User: The target is an anti-sigma factor antagonist: MQVIESGVEDLNLAALEGRLDTATVPAVEQDLLALVKGKGLVLDLSGVRFVSSAGLRVLLKAAKAARAGGSGFAACGLQPAVHEVFEIGGFLQIIPTFATRGEAIAALR

The starting antibody Fv, with VH and VL each numbered sequentially, is: VH: QVQLVQSGAEVKKPGSSVKVSCKASGGFDIYYGISWVRQAPGQGLEWMGGIDFLLEELNYAQKFQGRVTITADESTSTAYMELSSLRSEDTAVYYCARVLSLGYEFDFWGQGTLVTVSS VL: DIVMTQSPDSLAVSLGERATINCKSSQSLLYRFNGKNGLAWYQQKPGQPPKLLIYWADKRESGVPDRFSGSGSGTDFTLTISSLQAEDVAVYYCQQIYDELITFGQGTKVEIK

A model of the two together, with the target as the first chain:
Amino acid sequence: MQVIESGVEDLNLAALEGRLDTATVPAVEQDLLALVKGKGLVLDLSGVRFVSSAGLRVLLKAAKAARAGGSGFAACGLQPAVHEVFEIGGFLQIIPTFATRGEAIAALR
Amino acid sequence: QVQLVQSGAEVKKPGSSVKVSCKASGGFDIYYGISWVRQAPGQGLEWMGGIDFLLEELNYAQKFQGRVTITADESTSTAYMELSSLRSEDTAVYYCARVLSLGYEFDFWGQGTLVTVSS
Amino acid sequence: DIVMTQSPDSLAVSLGERATINCKSSQSLLYRFNGKNGLAWYQQKPGQPPKLLIYWADKRESGVPDRFSGSGSGTDFTLTISSLQAEDVAVYYCQQIYDELITFGQGTKVEIK
């Protein structure tokens, strides 16, 4: 997981790569949940080619934490396979998604 | 198409327990959970708790904490709600309802199970 | 817990007339991260389970007639039946869908005048 400067106060930006599944989630979960607490978070998923139920669980935990703390949470750059997983599960309406980082940042500003 | 089919009406004595079942025709969908809502005669809706399959979470209303246990069996696509230490005020219709993770609205409801607690 | 308070407790409305039901929450239901309000409305006819009408304060569930609409934001919400029909006689409930500790309003009974 790479943390990137957003250029916006109170807004974190992070990028993930590869897979979000049972094998990879333990390496990122604690850091991801910490990033969404106290500040908003834009999560760039453009490098993510697969999300399992374990990956979805972590993303929904982040969304839940954002609701509880009153901070923003958005994703961007969903590849078609990942977008389909979000769409089938009804999560496009729970986690705001955008084509680019810039659009996601603007939405949470 | 989802249907939630609940077990039949029960008559119970005070101090006993009841276990109501809720079977999802067509199976459980991992993106949804099951909540339990009761309604005493002539009264409003009261949420008891729910299980979320994707988040792997169980939540109980404070009022029922310690008396309610919610479980699910994936092999039979059946959720269960057990209420212990029954009192006459627990007489109600008990509903199961389907809920999307983090959506919290109940888009499909079971037919209801009448539980009558009398001595 | 988020307390949901409906008003009135009951109302009588002539056929074809407008029915208005209010729901007030003890805290804001506005999701900052998507600009939506976490509120749902249900209809319950005698002897039947509740039926979802409206979610996110103003989105009509599939198959719900156009005469039902939801509005409001923050702490104050309204369900409107633009032209009451005989089959609309029911008890209506609001529900916050803001957090996992679910709460309902006490219900509003709608009758024909």

Reply: All structures here, and all verdicts on whether binding rises, falls or holds, are computed rather than measured.

User: VH Leu55 rests against target Leu60. How does VH L55Y change affinity?

Reply: It probably lowers it sharply. No reliable complex emerges, so the new contacts are unknown. Tyrosine may be too bulky beside this target helix.

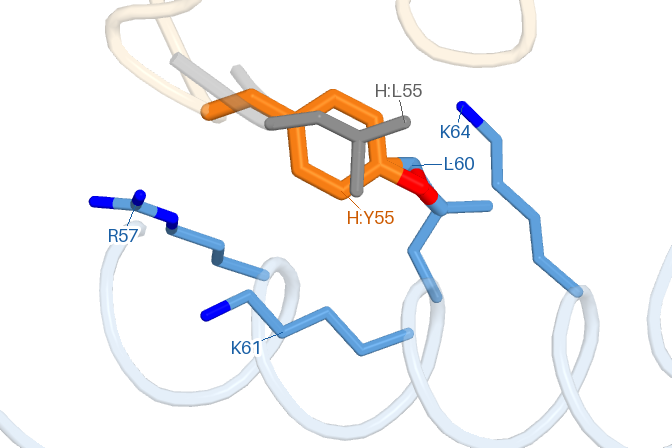
VH L55Y, with the old side chain gray, the new one orange, and target Arg57, Leu60, Lys61 and Lys64 blue. Only one of the repeated predictions is pictured each time, with dashes for its possible hydrogen bonds; the discussion ignores those that don't recur across predictions.

User: VL Arg32 grazes target Gly70, while VL Phe33 lies against target Arg67, Gly72 and Pro96. Imagine the parent sequence with only VL R32K/F33Y changed. How would affinity compare?

Reply: Predicted affinity is comparable. Lys32 keeps the charge and the glancing contact, while Tyr33 meets target Ser71, Gly72 and Leu108, apparently an even trade.

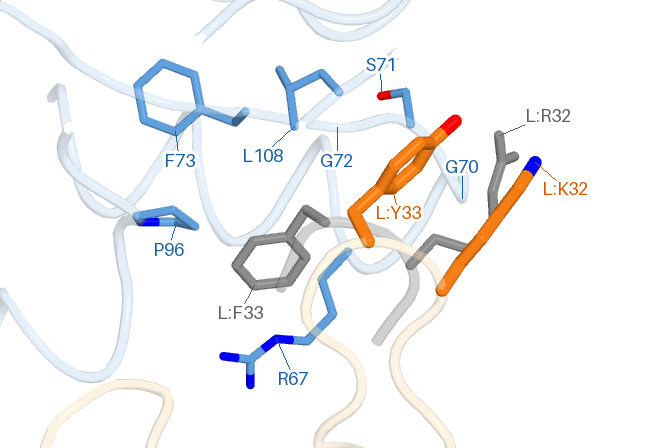
VL R32K/F33Y with target Arg67, Gly70, Ser71, Gly72, Pro96 and Leu108.

User: VH Ser101 brushes target Leu60, Phe91 and Ile94. VH Leu102 contacts target Leu60, Lys64 and Ile94, and its backbone hydrogen-bonds to Arg67. Is VH S101R/L102V harmful or helpful?

Reply: Very harmful in the prediction, which yields no trustworthy pose. Arginine may crowd a hydrophobic patch, or valine may lack leucine's reach, but the effects cannot be separated.

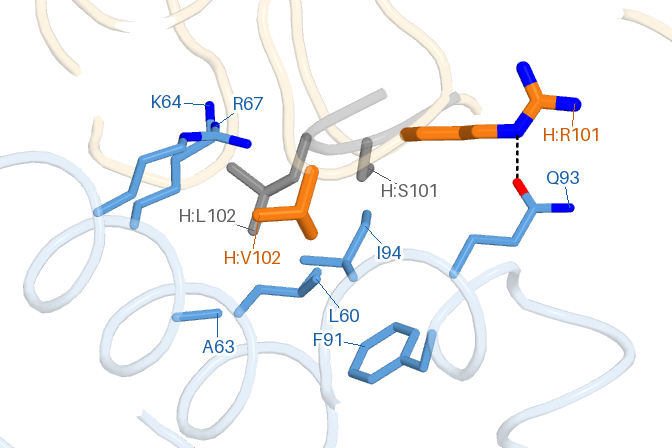
VH S101R/L102V with target Leu60, Lys64, Arg67, Phe91 and Ile94.

User: VL Tyr55, in the framework, has no consistent target contact. Does VL Y55W strengthen binding?

Reply: No, predicted binding stays about the same. The larger ring reaches target Gln93, a contact that seems to add little.

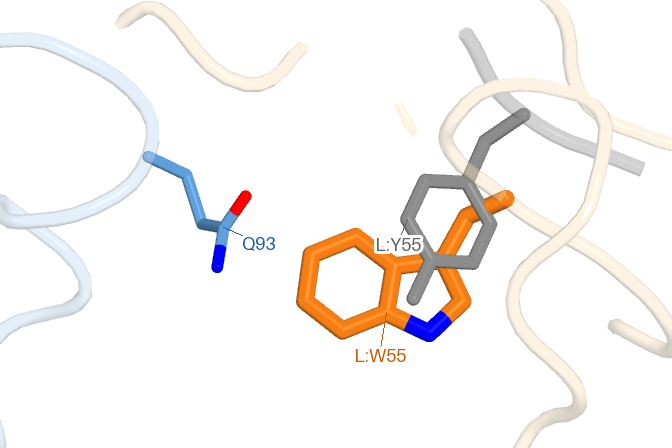
VL Y55W with target Gln93.

User: VH Glu56 and Glu57 form salt bridges with target Arg57 and Lys64, respectively. How does VH E56D/E57P change affinity?

Reply: It probably lowers it greatly, and the binder cannot be placed with confidence. Aspartate has a shorter reach, while proline removes a charge and may distort the loop. Either could be responsible.

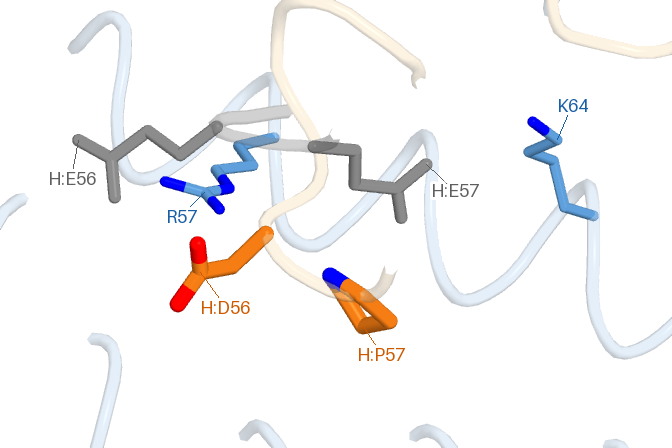
VH E56D/E57P with target Arg57 and Lys64.

User: VL Tyr31 lies against target Arg67 and hydrogen-bonds to it. How would a version differing only by VL Y31L compare?

Reply: It has higher predicted affinity and becomes the parent sequence. Leu31 still touches Arg67, without the hydrogen bond. VH Tyr104 now meets Arg67 too, and VH Leu102 and VL Phe33 reach target Ala63. The smaller side chain may let neighboring loops settle closer.

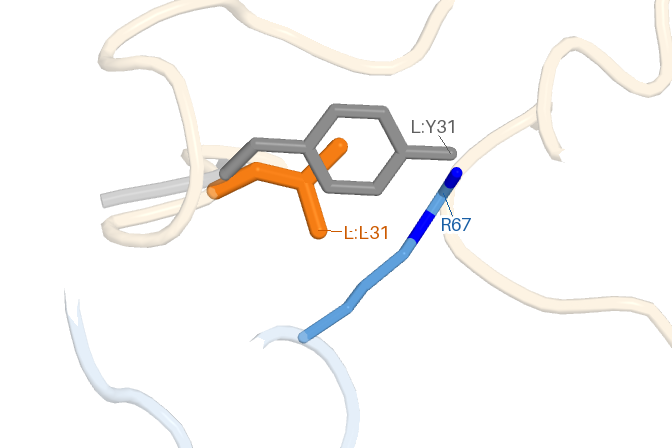
VL Y31L with target Arg67.

User: VH Glu57 pairs with target Lys64, and VH Leu100 covers target Gly90 and Ile94. Does VH E57L/L100G harm or help the complex?

Reply: It is predicted to harm it badly. Neither new residue holds a target contact, and the binder shifts. VH Asp52 takes over the Lys64 salt bridge, but VH Tyr31 leaves target Leu56 and Gly89. Lost charge and lost hydrophobic bulk may both matter.

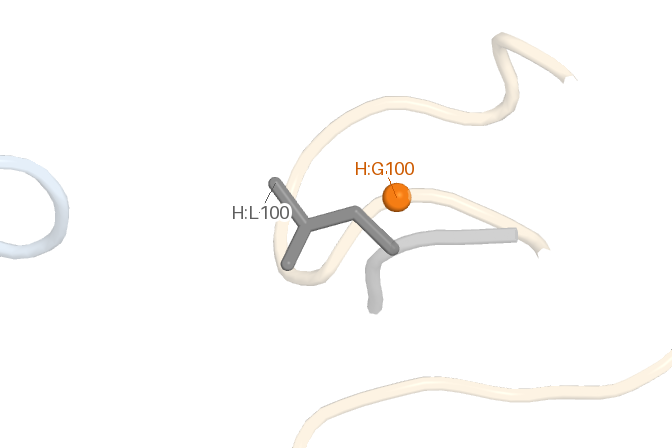
VH L100G, with the old binder laid onto the new pose and no target residue close enough to draw.

User: VH Leu102 contacts target Ala63, Lys64 and Ile94, with a backbone hydrogen bond to Arg67. VL Asn34 touches target Pro96 and bonds to Ile94's backbone. Does VH L102W with VL N34F strengthen binding?

Reply: No, modelled binding gets weaker. Trp102 keeps the backbone bond and meets target Leu60 and Ile94, while Phe34 touches Ile94 without a hydrogen bond. The two rings may force the accompanying shift in pose, which costs the VH Glu57 salt bridge and VH Leu100's packing.

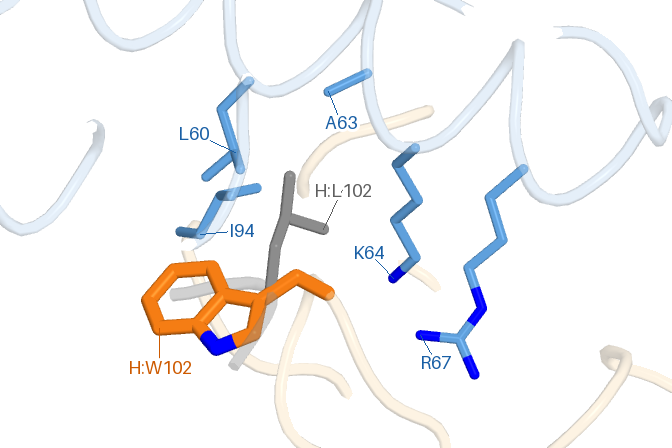
VH L102W with target Leu60, Ala63, Lys64, Arg67 and Ile94.

User: VH Leu54 sits on target Leu56 and Leu60, its backbone bonded to Arg57. VL Phe33 contacts target Ala63, Ala66, Arg67, Phe73 and Ile94, pairing backbones with Phe73. How does VH L54I with VL F33Y change affinity?

Reply: It probably raises it, and both swaps are kept. Ile54 retains leucine's contacts and adds packing against Arg57. Tyr33 touches target Ala66, Arg67, Ile94 and Pro96 and hydrogen-bonds to Ile94's backbone. Either swap could supply the gain, which comes despite VL Glu100 losing its salt bridge to target Lys64.

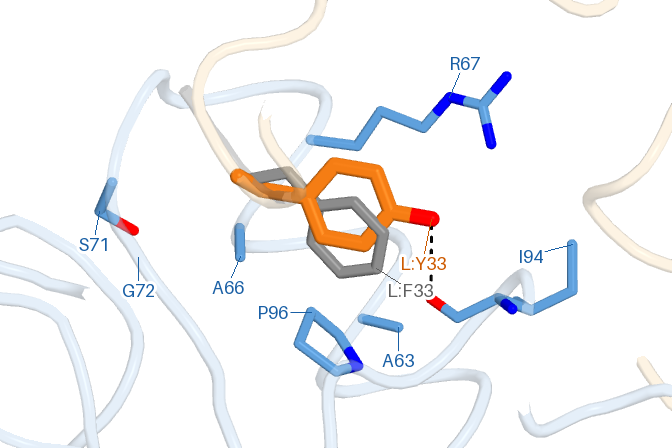
VL F33Y with target Ala63, Ala66, Arg67, Ile94 and Pro96.

User: VH Gly103 skims target Ile94, and VH Glu105 has no lasting target contact. Imagine adding only VH G103A/E105S. How would affinity compare?

Reply: It is expected to be higher, and both swaps join the parent sequence. Ala103 still only skims Ile94 and Ser105 finds no steady partner, so the contacts do not explain the gain.

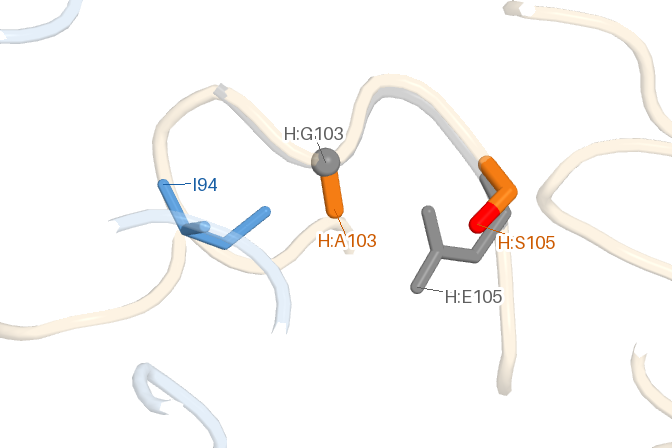
VH G103A/E105S with target Ile94.

User: VL Tyr55 still lacks a steady target contact. Is VL Y55W harmful or helpful in this background?

Reply: Neither; the prediction is roughly neutral. Trp55 again reaches target Gln93, and VL Asn34 picks up target Pro96. These contacts may be too peripheral to matter.

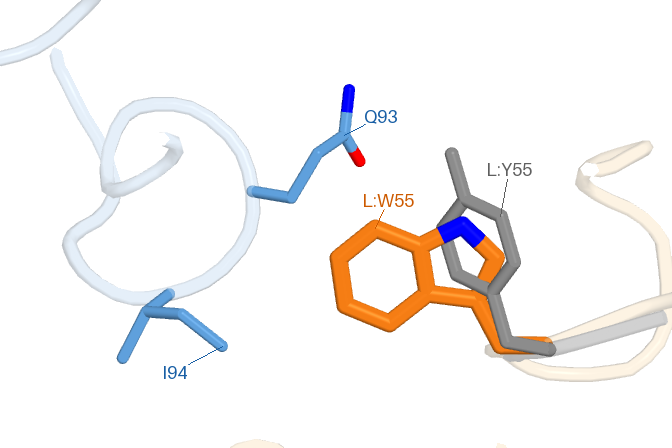
VL Y55W with target Gln93 and Ile94.

User: VL Arg32 now rests on target Gly70, while VL Tyr55 remains unengaged. Does VL R32K/Y55W strengthen binding?

Reply: No, computed binding is about the same. Lys32 only brushes target Gly70 and Ser71. Trp55 and VL Lys59 both meet target Gln93, again suggesting that covering it offers little.

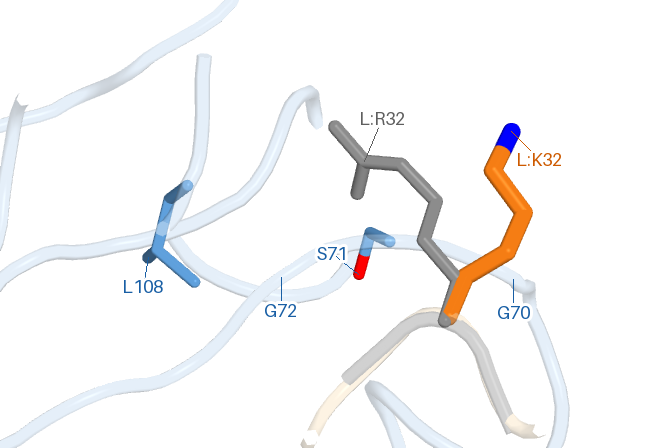
VL R32K with target Gly70, Ser71, Gly72 and Leu108.

User: VH Leu100 lies against target Gly90 and Phe91, and VH Ser101 lightly touches target Leu60, Phe91 and Ile94. How does VH L100V/S101F change affinity?

Reply: It probably lowers it steeply. Phe101 reaches target Leu60, Lys64 and Ile94, but Val100 holds no contact. VH Tyr31 and Ile54 lose target Leu56, and VH Leu102 loses target Leu60. The ring may wedge its neighbors away, while valine may simply be too short.

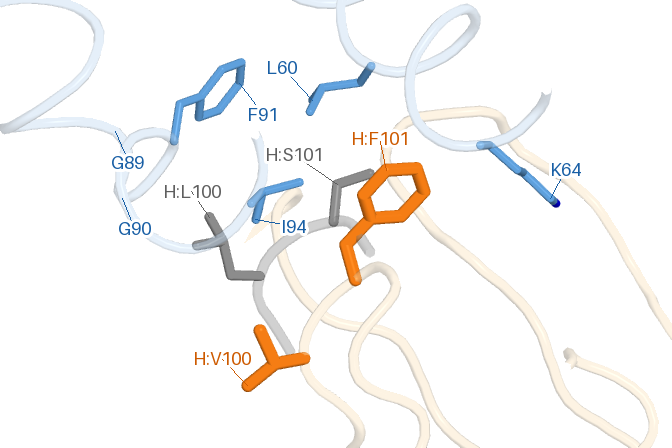
VH L100V/S101F with target Leu60, Lys64, Gly90, Phe91 and Ile94.

User: VH Ile54 nestles against target Leu56, Arg57 and Leu60, while VL Trp56 grazes target Arg67, Gln93 and Ile94. How would a version with VH I54D and VL W56S compare?

Reply: Its predicted affinity is far lower. Asp54 scarcely reaches Arg57, and Ser56 has no stable contact. A carboxylate likely suits the leucine patch poorly, even with arginine nearby, though losing the tryptophan may also contribute.

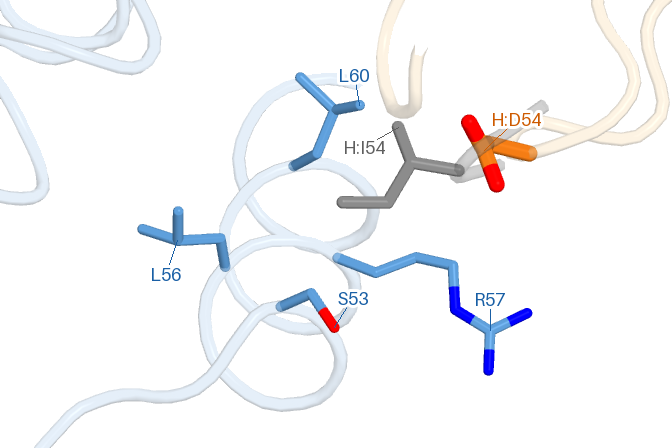
VH I54D with target Ser53, Leu56, Arg57 and Leu60.

User: VL Arg32 contacts target Gly70. Is VL R32K alone harmful or helpful?

Reply: Neither, according to the prediction, so the parent sequence stands. Lysine preserves the Gly70 contact and the positive charge, which plausibly makes the two interchangeable here.

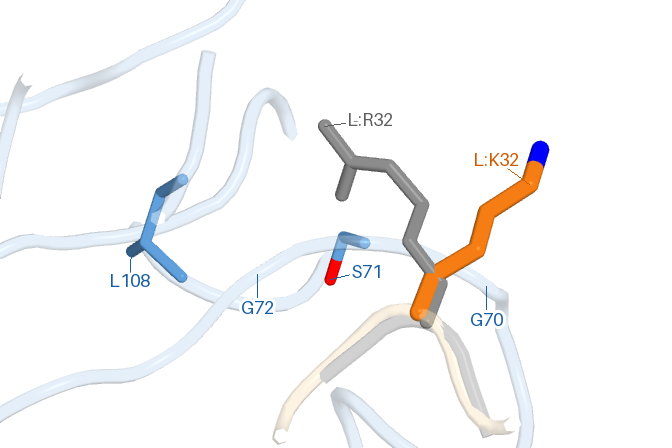
VL R32K with target Gly70, Ser71, Gly72 and Leu108.

User: Which design is best overall, and what does this target want from a binder?

Reply: The best carries VH L54I/G103A/E105S and VL Y31L/F33Y. It is predicted to bind far better than the start, with a confidently modelled interface: VH: QVQLVQSGAEVKKPGSSVKVSCKASGGFDIYYGISWVRQAPGQGLEWMGGIDFILEELNYAQKFQGRVTITADESTSTAYMELSSLRSEDTAVYYCARVLSLAYSFDFWGQGTLVTVSS VL: DIVMTQSPDSLAVSLGERATINCKSSQSLLLRYNGKNGLAWYQQKPGQPPKLLIYWADKRESGVPDRFSGSGSGTDFTLTISSLQAEDVAVYYCQQIYDELITFGQGTKVEIK

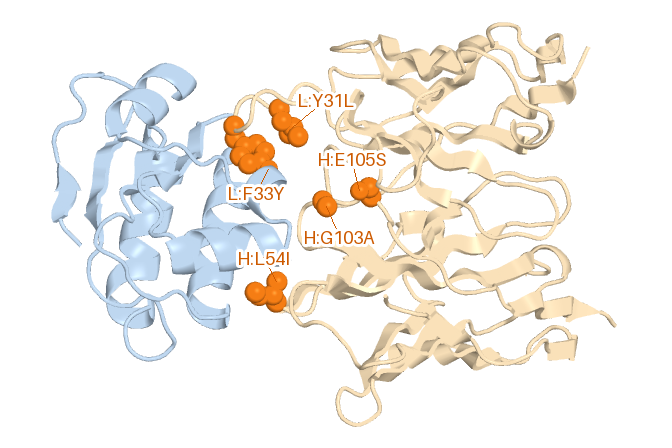
The whole final complex, with the target pale blue, the binder pale orange and side chains that differ from the start as orange spheres.

The predictions favor hydrophobic side chains of moderate size over target Leu56, Leu60, Phe91 and Ile94. VH Ile54, Leu55, Leu100 and Leu102 supply these, joined by the ring of VH Tyr31, while acidic VH Glu57 pairs with target Lys64.

Around target Arg67, they favor packing combined with hydrogen bonds. VL Leu31, VL Tyr33 and VH Tyr104 lie against it, while Tyr33 and the backbones of VL Ile97 and Tyr98 bond to it. Small VH Ala103 and Ser105 are favored as a pair.

The predictions argue against an aromatic ring as large as tyrosine at VH 55. From paired swaps, and so less certainly, they also disfavor bulk at VH 101, resizing VH Leu102, shortening VH Leu100, an acid at VH 54 and removing the acid at VH 57. Lysine at VL 32 and tryptophan at VL 55 are tolerated but bring no predicted gain.